Designing a minibinder against a LAGLIDADG endonuclease

The target is a Bacillota protein described as a LAGLIDADG endonuclease, and the sequence used here may be just one domain of it.

Target sequence: MPHRLSVDLERLVKAFACTSLAEEAFLDVSTGNVISLCVGEQALEERESIFLRCKSQPARYRHIPHASPRELYHDMLSFVARVENPAIRAELHRALSGKAAVRSFCAAVGKFPDVAAQWEAYRRRCLLERVRKWLAREGFILAEKSVETG

The binder is a helical miniprotein of 70 residues.

Starting design: SMTDKVLKYMEENPEEIKFTKEQPEDKAPEHIEILKKQLKEAGRDEYLEALESMSDAQAQVFMRLFIRSQ

Structure prediction before any mutation:
């Protein structure tokens, strides 16, 4: 039977959205807090100590699977297919076709505020779906207090 | 060794590595330099020497695997 879990949902979604290879994150299921380990945020020994503690209590500290740059790229491609304006769709597809595709897409979509807002909403929906699927695999469902207006 | 782990990961994940080489992370150089500084300050000379000898793609894999290898 899945346990209802109250979590810091904004932090959890942010952790799922992270594509940095320099970061790892854990969900503390006893508190609902997210623990982030980042090369630039903690001293080396502190990161090692936190990681070992989380690893030693795997029932309490669940390793968060976060996005890869490839996953983000594929979300962007999927979004572009949904863009109704053909000129904007072509421009965004062109941005994704070259090197530094993620950066180029972000710059291009930023020129169209309504489309940028649609992208942000689309990306958030993808991430929330992944969060819910992951929590289910871990044996949890989001408590109503964790729901937010995003 | 970390070099062996990095090479094994790259062999086991060829699609990810192809993507990493084609679409490098903007912040990766900064994070790699921070990690090198931390390794030097902590006296982890073997890790530092390995990381300094790596290509950009290898260094990104090193960064991902280093915490997990502790």
């Amino acid at each position: 039977m899945p346990h209802r879990l109250s979590v810091d949902l904004e932090r959890l979604v942010k952790a799922f959205a992270c594509t940095s290879l320099a970061e790892e994150a854990f969900l503390d299921v006893s508190t609902g807090n997210v623990i982030s380990l980042c090369v630039g945020e903690q001293a080396l020994e502190e990161r090692e100590s936190i990681f070992l503690r989380c690893k030693s209590q795997p029932a309490r500290y669940r390793h968060i699977p976060h996005a890869s740059p490839r996953e983000l790229y594929h979300d962007m491609l999927s979004f572009v297919a949904r863009v109704e304006n053909p000129a904007i769709r072509a421009e965004l597809h062109r941005a994704l076709s070259g090197k530094a595709a993620v950066r180029s897409f972000c710059a291009a979509v930023g020129k169209f505020p309504d489309v940028a807002a649609q992208w942000e909403a689309y990306r958030r929906r993808c991430l929330l779906e992944r969060v819910r699927k992951w929590l289910a695999r871990e044996g949890f469902i989001l408590a109503e207090k964790s729901v937010e207006t995003g | 060794s970390m070099t062996d782990k990095v090479l094994k990961y790259m062999e086991e994940n060829p699609e990810e590595i192809k993507f990493t080489k084609e679409q490098p992370e903007d912040k990766a150089p900064e994070h790699i330099e921070i990690l090198k500084k931390q390794l030097k300050e902590a006296g982890r000379d073997e890790y530092l020497e390995a990381l300094e000898s790596m290509s950009d793609a290898q260094a990104q894999v090193f960064m991902r695997l280093f915490i997990r290898s502790q």

The site combines target loops at residues 19–22, 39–43 and 99–100 with nearby helices and strands. It offers nonpolar side chains such as L21, V39, L44, F51 and Y73, mixed with charged ones such as E24, R47, E48 and R70.

All structures and outcomes here are computed, not measured: each complex is predicted and then scored at its interface. Every mutant is made from the current lead, the best design up to that point, and compared with it. Edits always refer to the binder.

1. What does Q38Y, which puts an aromatic ring in the binder's third helix, do to the starting design? Result: The mutant is far inferior by the score. In the starting design, binder Q38 hydrogen-bonds to the backbone of target V39 and Q42, and also to target R47. With tyrosine there is no reliable prediction of how the binder sits, so no new contacts can be described. A bulky, rigid ring may be unable to fit where the slender glutamine reaches its polar partners. The starting design remains the current lead.

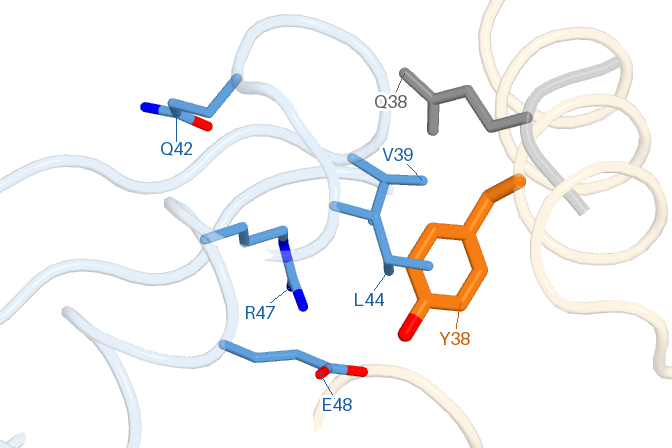
Q38Y near target V39, Q42, L44 and R47, with the old side chain in gray, the new one in orange and target residues in blue. The close-ups each come from a single predicted structure, whose polar contacts are dashed; the text follows the consensus of the predictions, so the two can differ.

2. How does Q23N fare, keeping an amide in a binder loop but shortening it by one carbon? Result: The edit is predicted to boost binding. Binder Q23 lay against target A101 and hydrogen-bonded to the backbone of G98, A100 and A101, whereas N23 rests on target V102. Elsewhere, binder F19 trades target R70 for V102, binder H31 reaches target V39, and binder R64 forms a backbone-to-backbone hydrogen bond with target L21. The shorter side chain may let the binder settle differently, spreading the benefit across the interface. Q23N is carried forward.

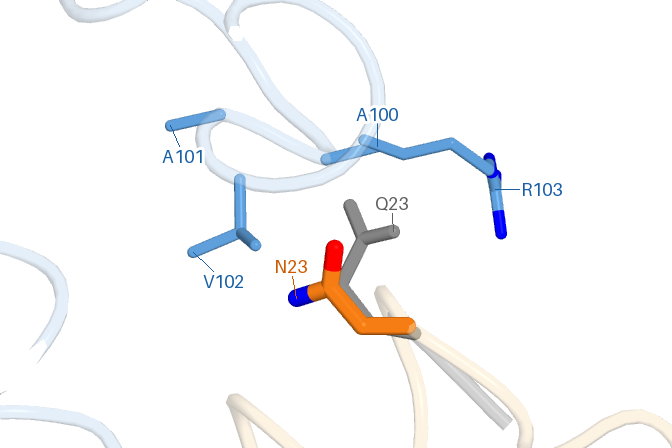
Q23N beside target A100, A101, V102 and R103, with the old binder laid onto the new pose.

3. What happens when R64Y swaps a positive charge for a ring in the fifth helix? Result: The score is essentially unchanged. Binder R64 touches target L21 and H66 and hydrogen-bonds to the backbone of S20 and L21. Y64 keeps the packing but loses those bonds. Binder E15 and F19 gain contact with target R70 and binder M63 with L21, while F19 leaves target V102 and binder E25 lets go of S20 and L21. These gains and losses may cancel, and the current lead keeps R64.

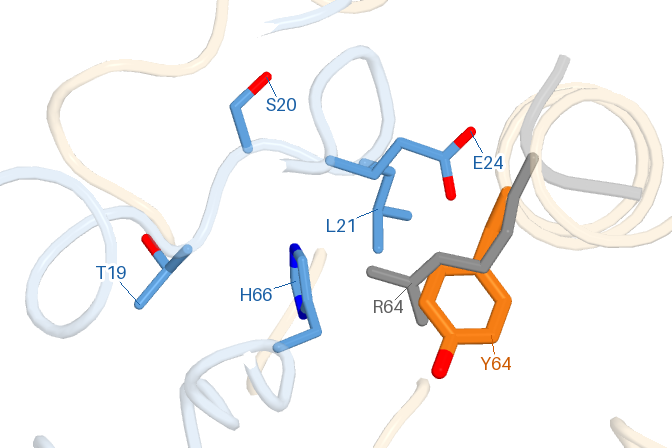
R64Y with target S20, L21, E24 and H66.

4. What about H31F, which exchanges one ring for another in the third helix? Result: Predicted binding diminishes sharply. Binder H31 sits against target V39, but the mutant cannot be placed on the target with confidence. Phenylalanine might seem a natural partner for valine, yet it is somewhat larger than histidine and lacks its polar nitrogens. Either difference could matter, and the contacts do not tell us which. The edit is dropped.

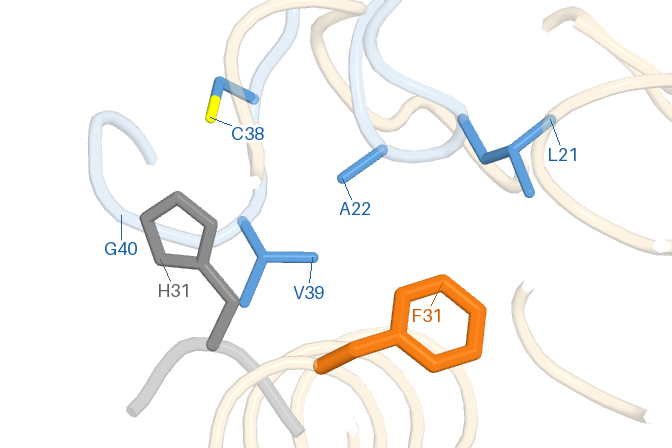
H31F near target L21, A22, V39 and G40, with the mutant laid onto the earlier design's pose.

5. How does Q38I, a branched nonpolar replacement in the same helix, compare? Result: By the score, it is far inferior to the current lead. Binder Q38 here touches target L44 and hydrogen-bonds to target R47 and the Q42 backbone. As with tyrosine, the prediction yields no trustworthy binding arrangement. Isoleucine could in principle pack against a leucine, but it has no polar tip to offer R47, which suggests that nonpolar contact alone is not enough here. Q38 stays.

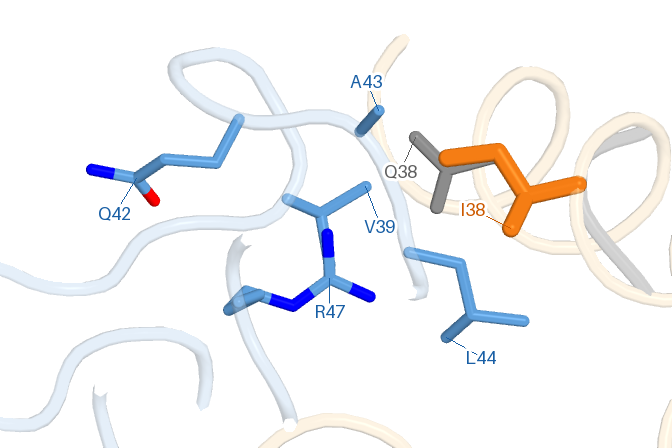
Q38I near target V39, Q42, L44 and R47, with the mutant laid onto the earlier design's pose.

6. What follows from R44K, which exchanges one positive residue for another in a binder loop? Result: This edit is predicted to diminish binding. Binder R44 forms a salt bridge with target E48, while K44 only leans on target L44. Binder L67's position is next to be affected: I67, which occupies it here, loses contact with target E48 and F51. Arginine's longer reach and broad guanidinium group probably engage the glutamate in a way that lysine cannot, despite the shared charge. The current lead keeps its arginine.

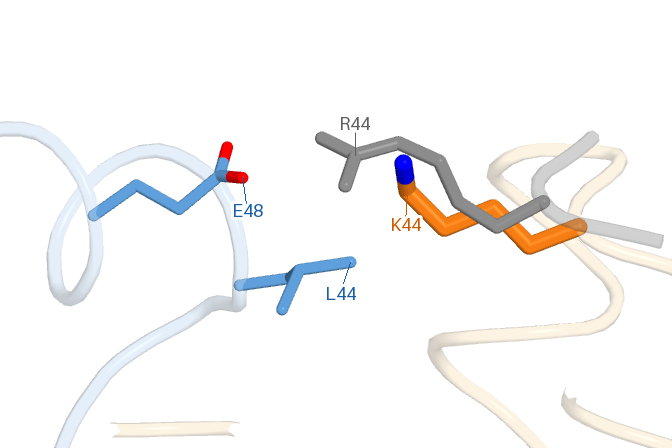
R44K with target L44 and E48.

7. What is the effect of I67L, which moves a side-chain branch in the fifth helix? Result: The mutant is superior by the score. Binder I67 contacts target R47, E48 and F51, and L67 retains the latter two. Farther away, binder E22 gains a backbone-to-backbone hydrogen bond with target A100, and binder Q60 loses touch with target L21. The local contacts do not explain the gain. Leucine generally suits a helix better than isoleucine does, and its shape may fit this patch more comfortably. I67L joins Q23N in the current lead.

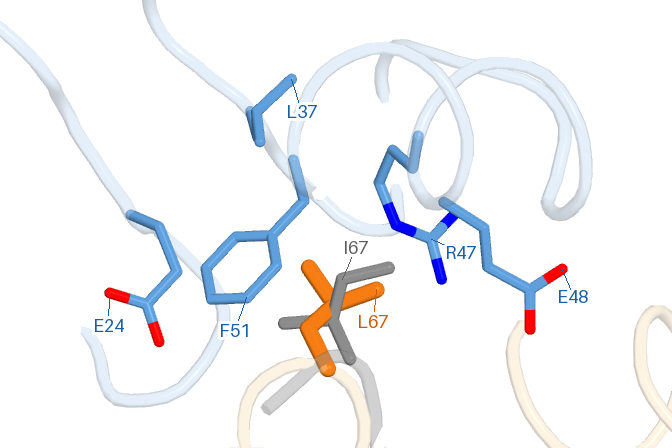
I67L among target E24, L37, R47, E48 and F51.

8. How does the design respond to F19E, an acid in place of a ring in the second helix? Result: Binding is predicted to diminish. Binder F19 covers target P69, R70, Y73 and V102, but E19 touches only P69 and R70, with no salt bridge to the arginine. Binder E22 and N23 also lose their hydrogen bonds to the backbone of target A100, A101 and V102. New contacts, from binder T20 to target L21 and binder N23 to target T19, apparently do not compensate. The ring probably both covers a largely nonpolar patch and steadies the neighboring binder residues, and it is retained.

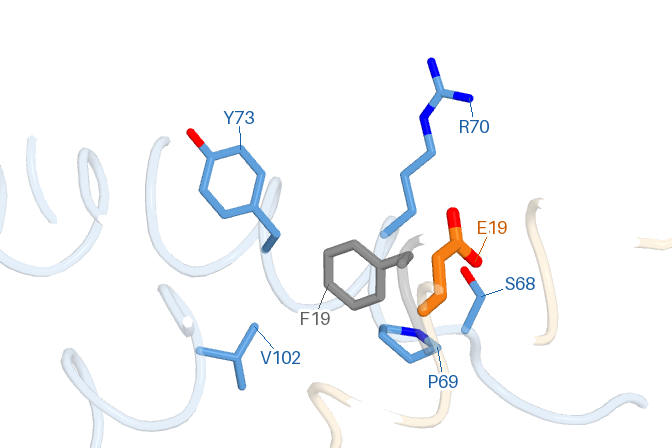
F19E facing target P69, R70, Y73 and V102.

9. Where does Q38N, a shorter amide in the third helix, leave the design? Result: The score marks it as far inferior. Binder N38 still touches target L44, but the hydrogen bonds that Q38 made to target R47 and the V39 and Q42 backbone are gone. Binder L67 shifts from target E48 and F51 to A22 and V39, and binder R44 leaves target L44. Asparagine seems too short to reach the polar partners, so the shortening that helped at binder position 23 does not transfer here. The edit is set aside.

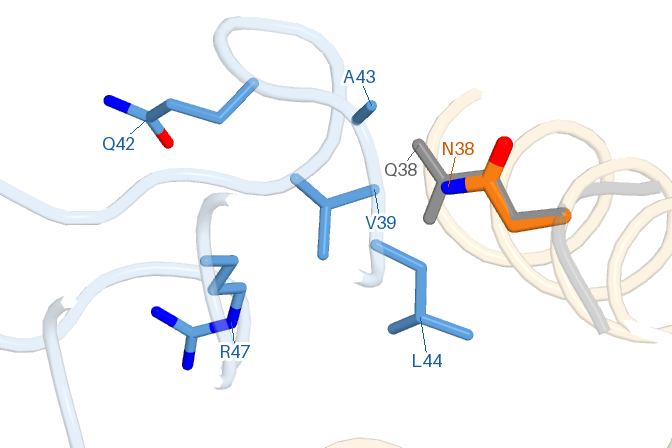
Q38N with target V39, Q42, L44 and R47.

10. And what of Q38E, which keeps glutamine's length and adds a negative charge? Result: A boost in binding is predicted. Binder E38 stays against target L44 and turns the hydrogen bond with target R47 into a salt bridge, although the bonds to the V39 and Q42 backbone disappear. Binder Q60 regains target L21 and binder R68 gains target F51, while binder R44 loses contact with target L44. Taken with tyrosine, isoleucine and asparagine, this suggests that the position needs a flexible side chain of glutamine's length with a polar tip for R47. The current lead is now Q23N/Q38E/I67L.

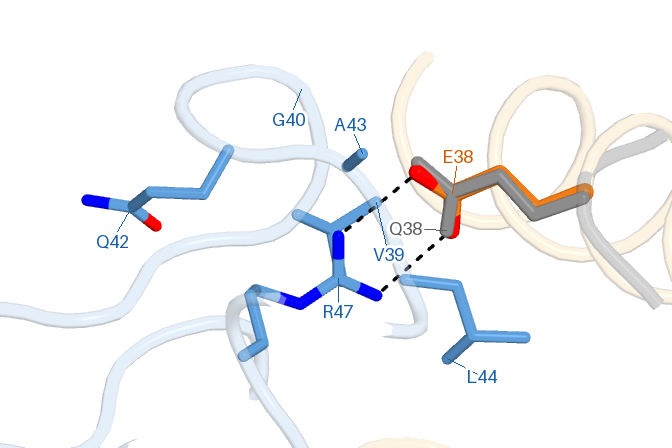
Q38E with target V39, Q42, L44 and R47.

11. What does Y47N, a smaller polar residue in the fourth helix, do? Result: The mutant is about level with the current lead by the score. Neither tyrosine nor asparagine at binder position 47 makes a lasting contact with the target, which probably explains why losing the ring matters so little. Y47 stays.

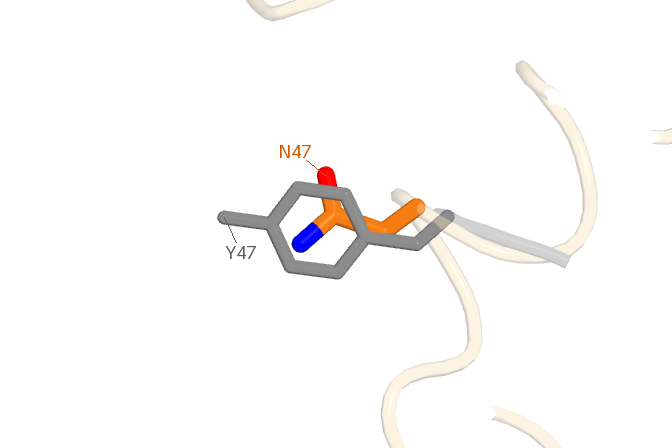
Close-up of Y47N, with no target residue near enough to be drawn.

12. How does E25D, which shortens an acid in a binder loop, turn out? Result: Predicted binding hardly changes. Binder E25 rests on target S20 and hydrogen-bonds to it and to the L21 backbone, whereas D25 only grazes those two residues. The bonds appear dispensable, perhaps because water can satisfy the same polar groups. With no gain from the edit, E25 is kept.

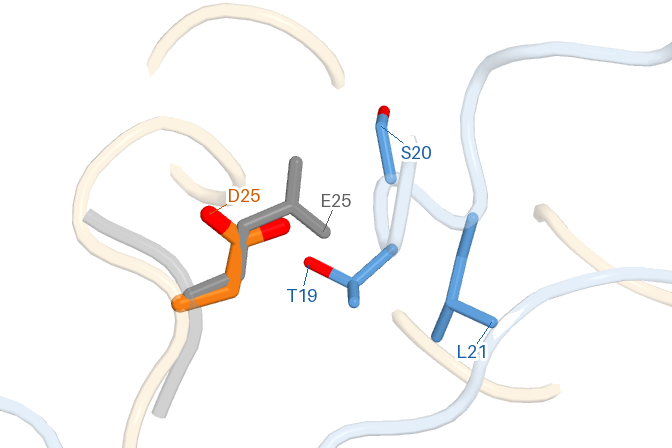
E25D beside target T19, S20 and L21.

13. What happens when L39A trims a leucine in the third helix to a methyl group? Result: The edit is predicted to diminish binding greatly. Binder L39 only brushes target L44, and A39 makes no persistent target contact. The larger changes lie elsewhere: binder L67 leaves target R47 and E48 for E24, binder L35 meets target V39, and binder E25 loses its hydrogen bond to target S20. So slight a direct contact hardly explains the loss. Leucine may instead brace the binder's own helices, holding the interface residues in position. The current lead keeps L39.

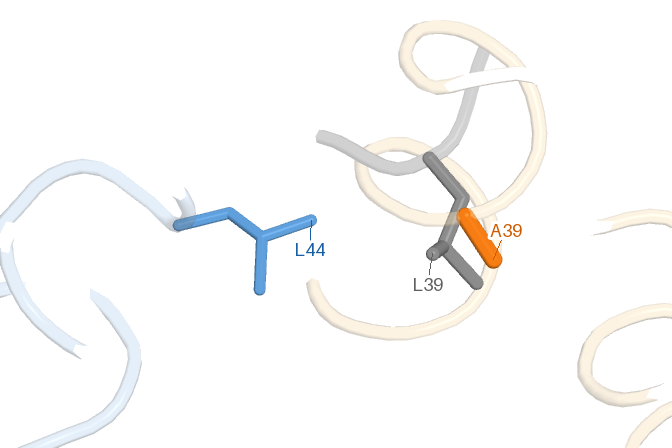
L39A near target L44.

14. What comes of P29A, which replaces a proline early in the third helix? Result: The score barely moves. Binder position 29 has no steady contact with the target before or after the edit. Proline restricts the backbone and alanine favors helices, but either seems acceptable here. The edit is not carried forward.

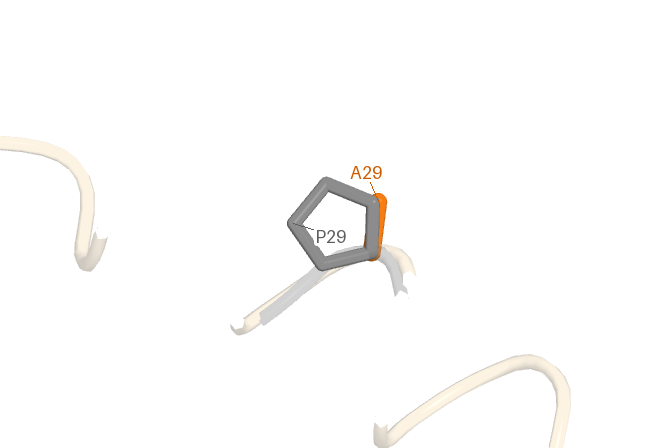
Close-up of P29A, with no target residue within drawing range.

15. How does the charge reversal E49K in the fourth helix fare? Result: It is neither superior nor inferior by the score. Neither residue at binder position 49 engages the target consistently, so the charge probably matters little to the interface. Binder R64 picks up packing and a hydrogen bond with target H66, to no evident benefit. E49 remains.

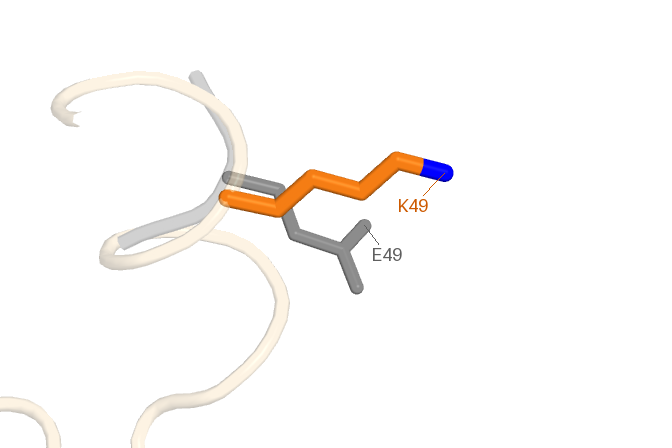
Close-up of E49K, with no target residue close enough to appear.

16. What does I17A, a smaller nonpolar residue in the second helix, bring? Result: Binding is predicted to stay much the same. Binder I17 and A17 both lack sustained target contacts. Binder R64 gains hydrogen bonds to target H66 and the S20 and L21 backbone, again without a payoff. Unlike binder L39, this side chain seems unnecessary for holding the interface together. The current lead is unchanged.

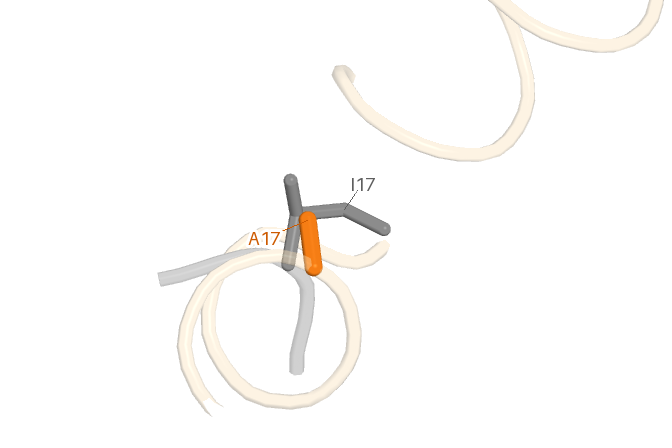
Close-up of I17A, with no target residue near enough to be shown.

17. What is the outcome of E15Q, which neutralizes an acid in the second helix? Result: The score shows no real difference. Binder E15 forms a salt bridge with target R70, and Q15 simply lies against that arginine. This charge pair seems to contribute little, in contrast to those with target R47 and E48, possibly because it is more exposed to water. E15 is retained.

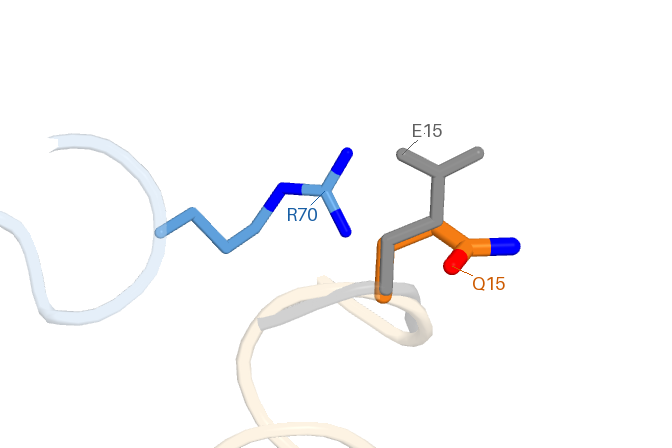
E15Q beside target R70.

The best design overall is Q23N/Q38E/I67L. It is far superior to the starting design by the score, and its interface is predicted with confidence.

Final design: SMTDKVLKYMEENPEEIKFTKENPEDKAPEHIEILKKELKEAGRDEYLEALESMSDAQAQVFMRLFLRSQ

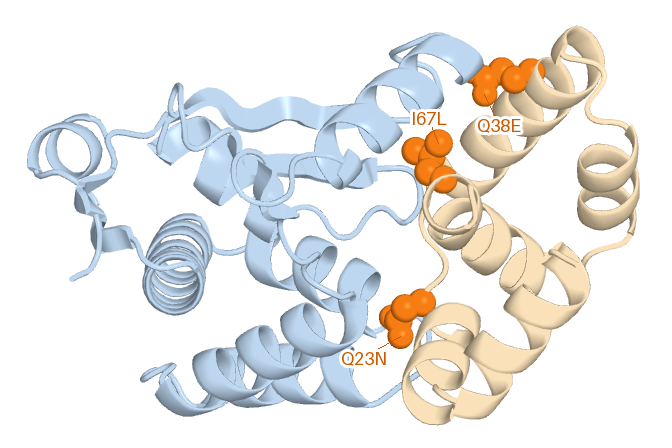
The final complex, with the target in pale blue, the binder in pale orange and the side chains that differ from the start as orange spheres.

What does this target want from a binder? The predictions favor close complementarity around target L44, R47, E48 and F51. That means glutamate at binder position 38 to pair with R47, arginine at 44 to pair with E48, and leucine at 67 to lie against F51 and its neighbors. Leucine at binder 39 is favored too, probably as internal support. Elsewhere, they favor phenylalanine at binder 19 over target P69, Y73 and V102, a short amide at 23 that in the final model bonds to the target's A101 and V102 backbone, and histidine at 31 beside target A22 and V39.

The predictions argue against tyrosine, isoleucine or asparagine at binder 38, phenylalanine at 31, alanine at 39, lysine at 44 and glutamate at 19. Binder positions 15, 17, 25, 29, 47, 49 and 64 each tolerate the one substitution tried, even where a hydrogen bond or salt bridge is lost. At the sensitive positions, the predictions favor the right reach and shape as well as the right chemistry.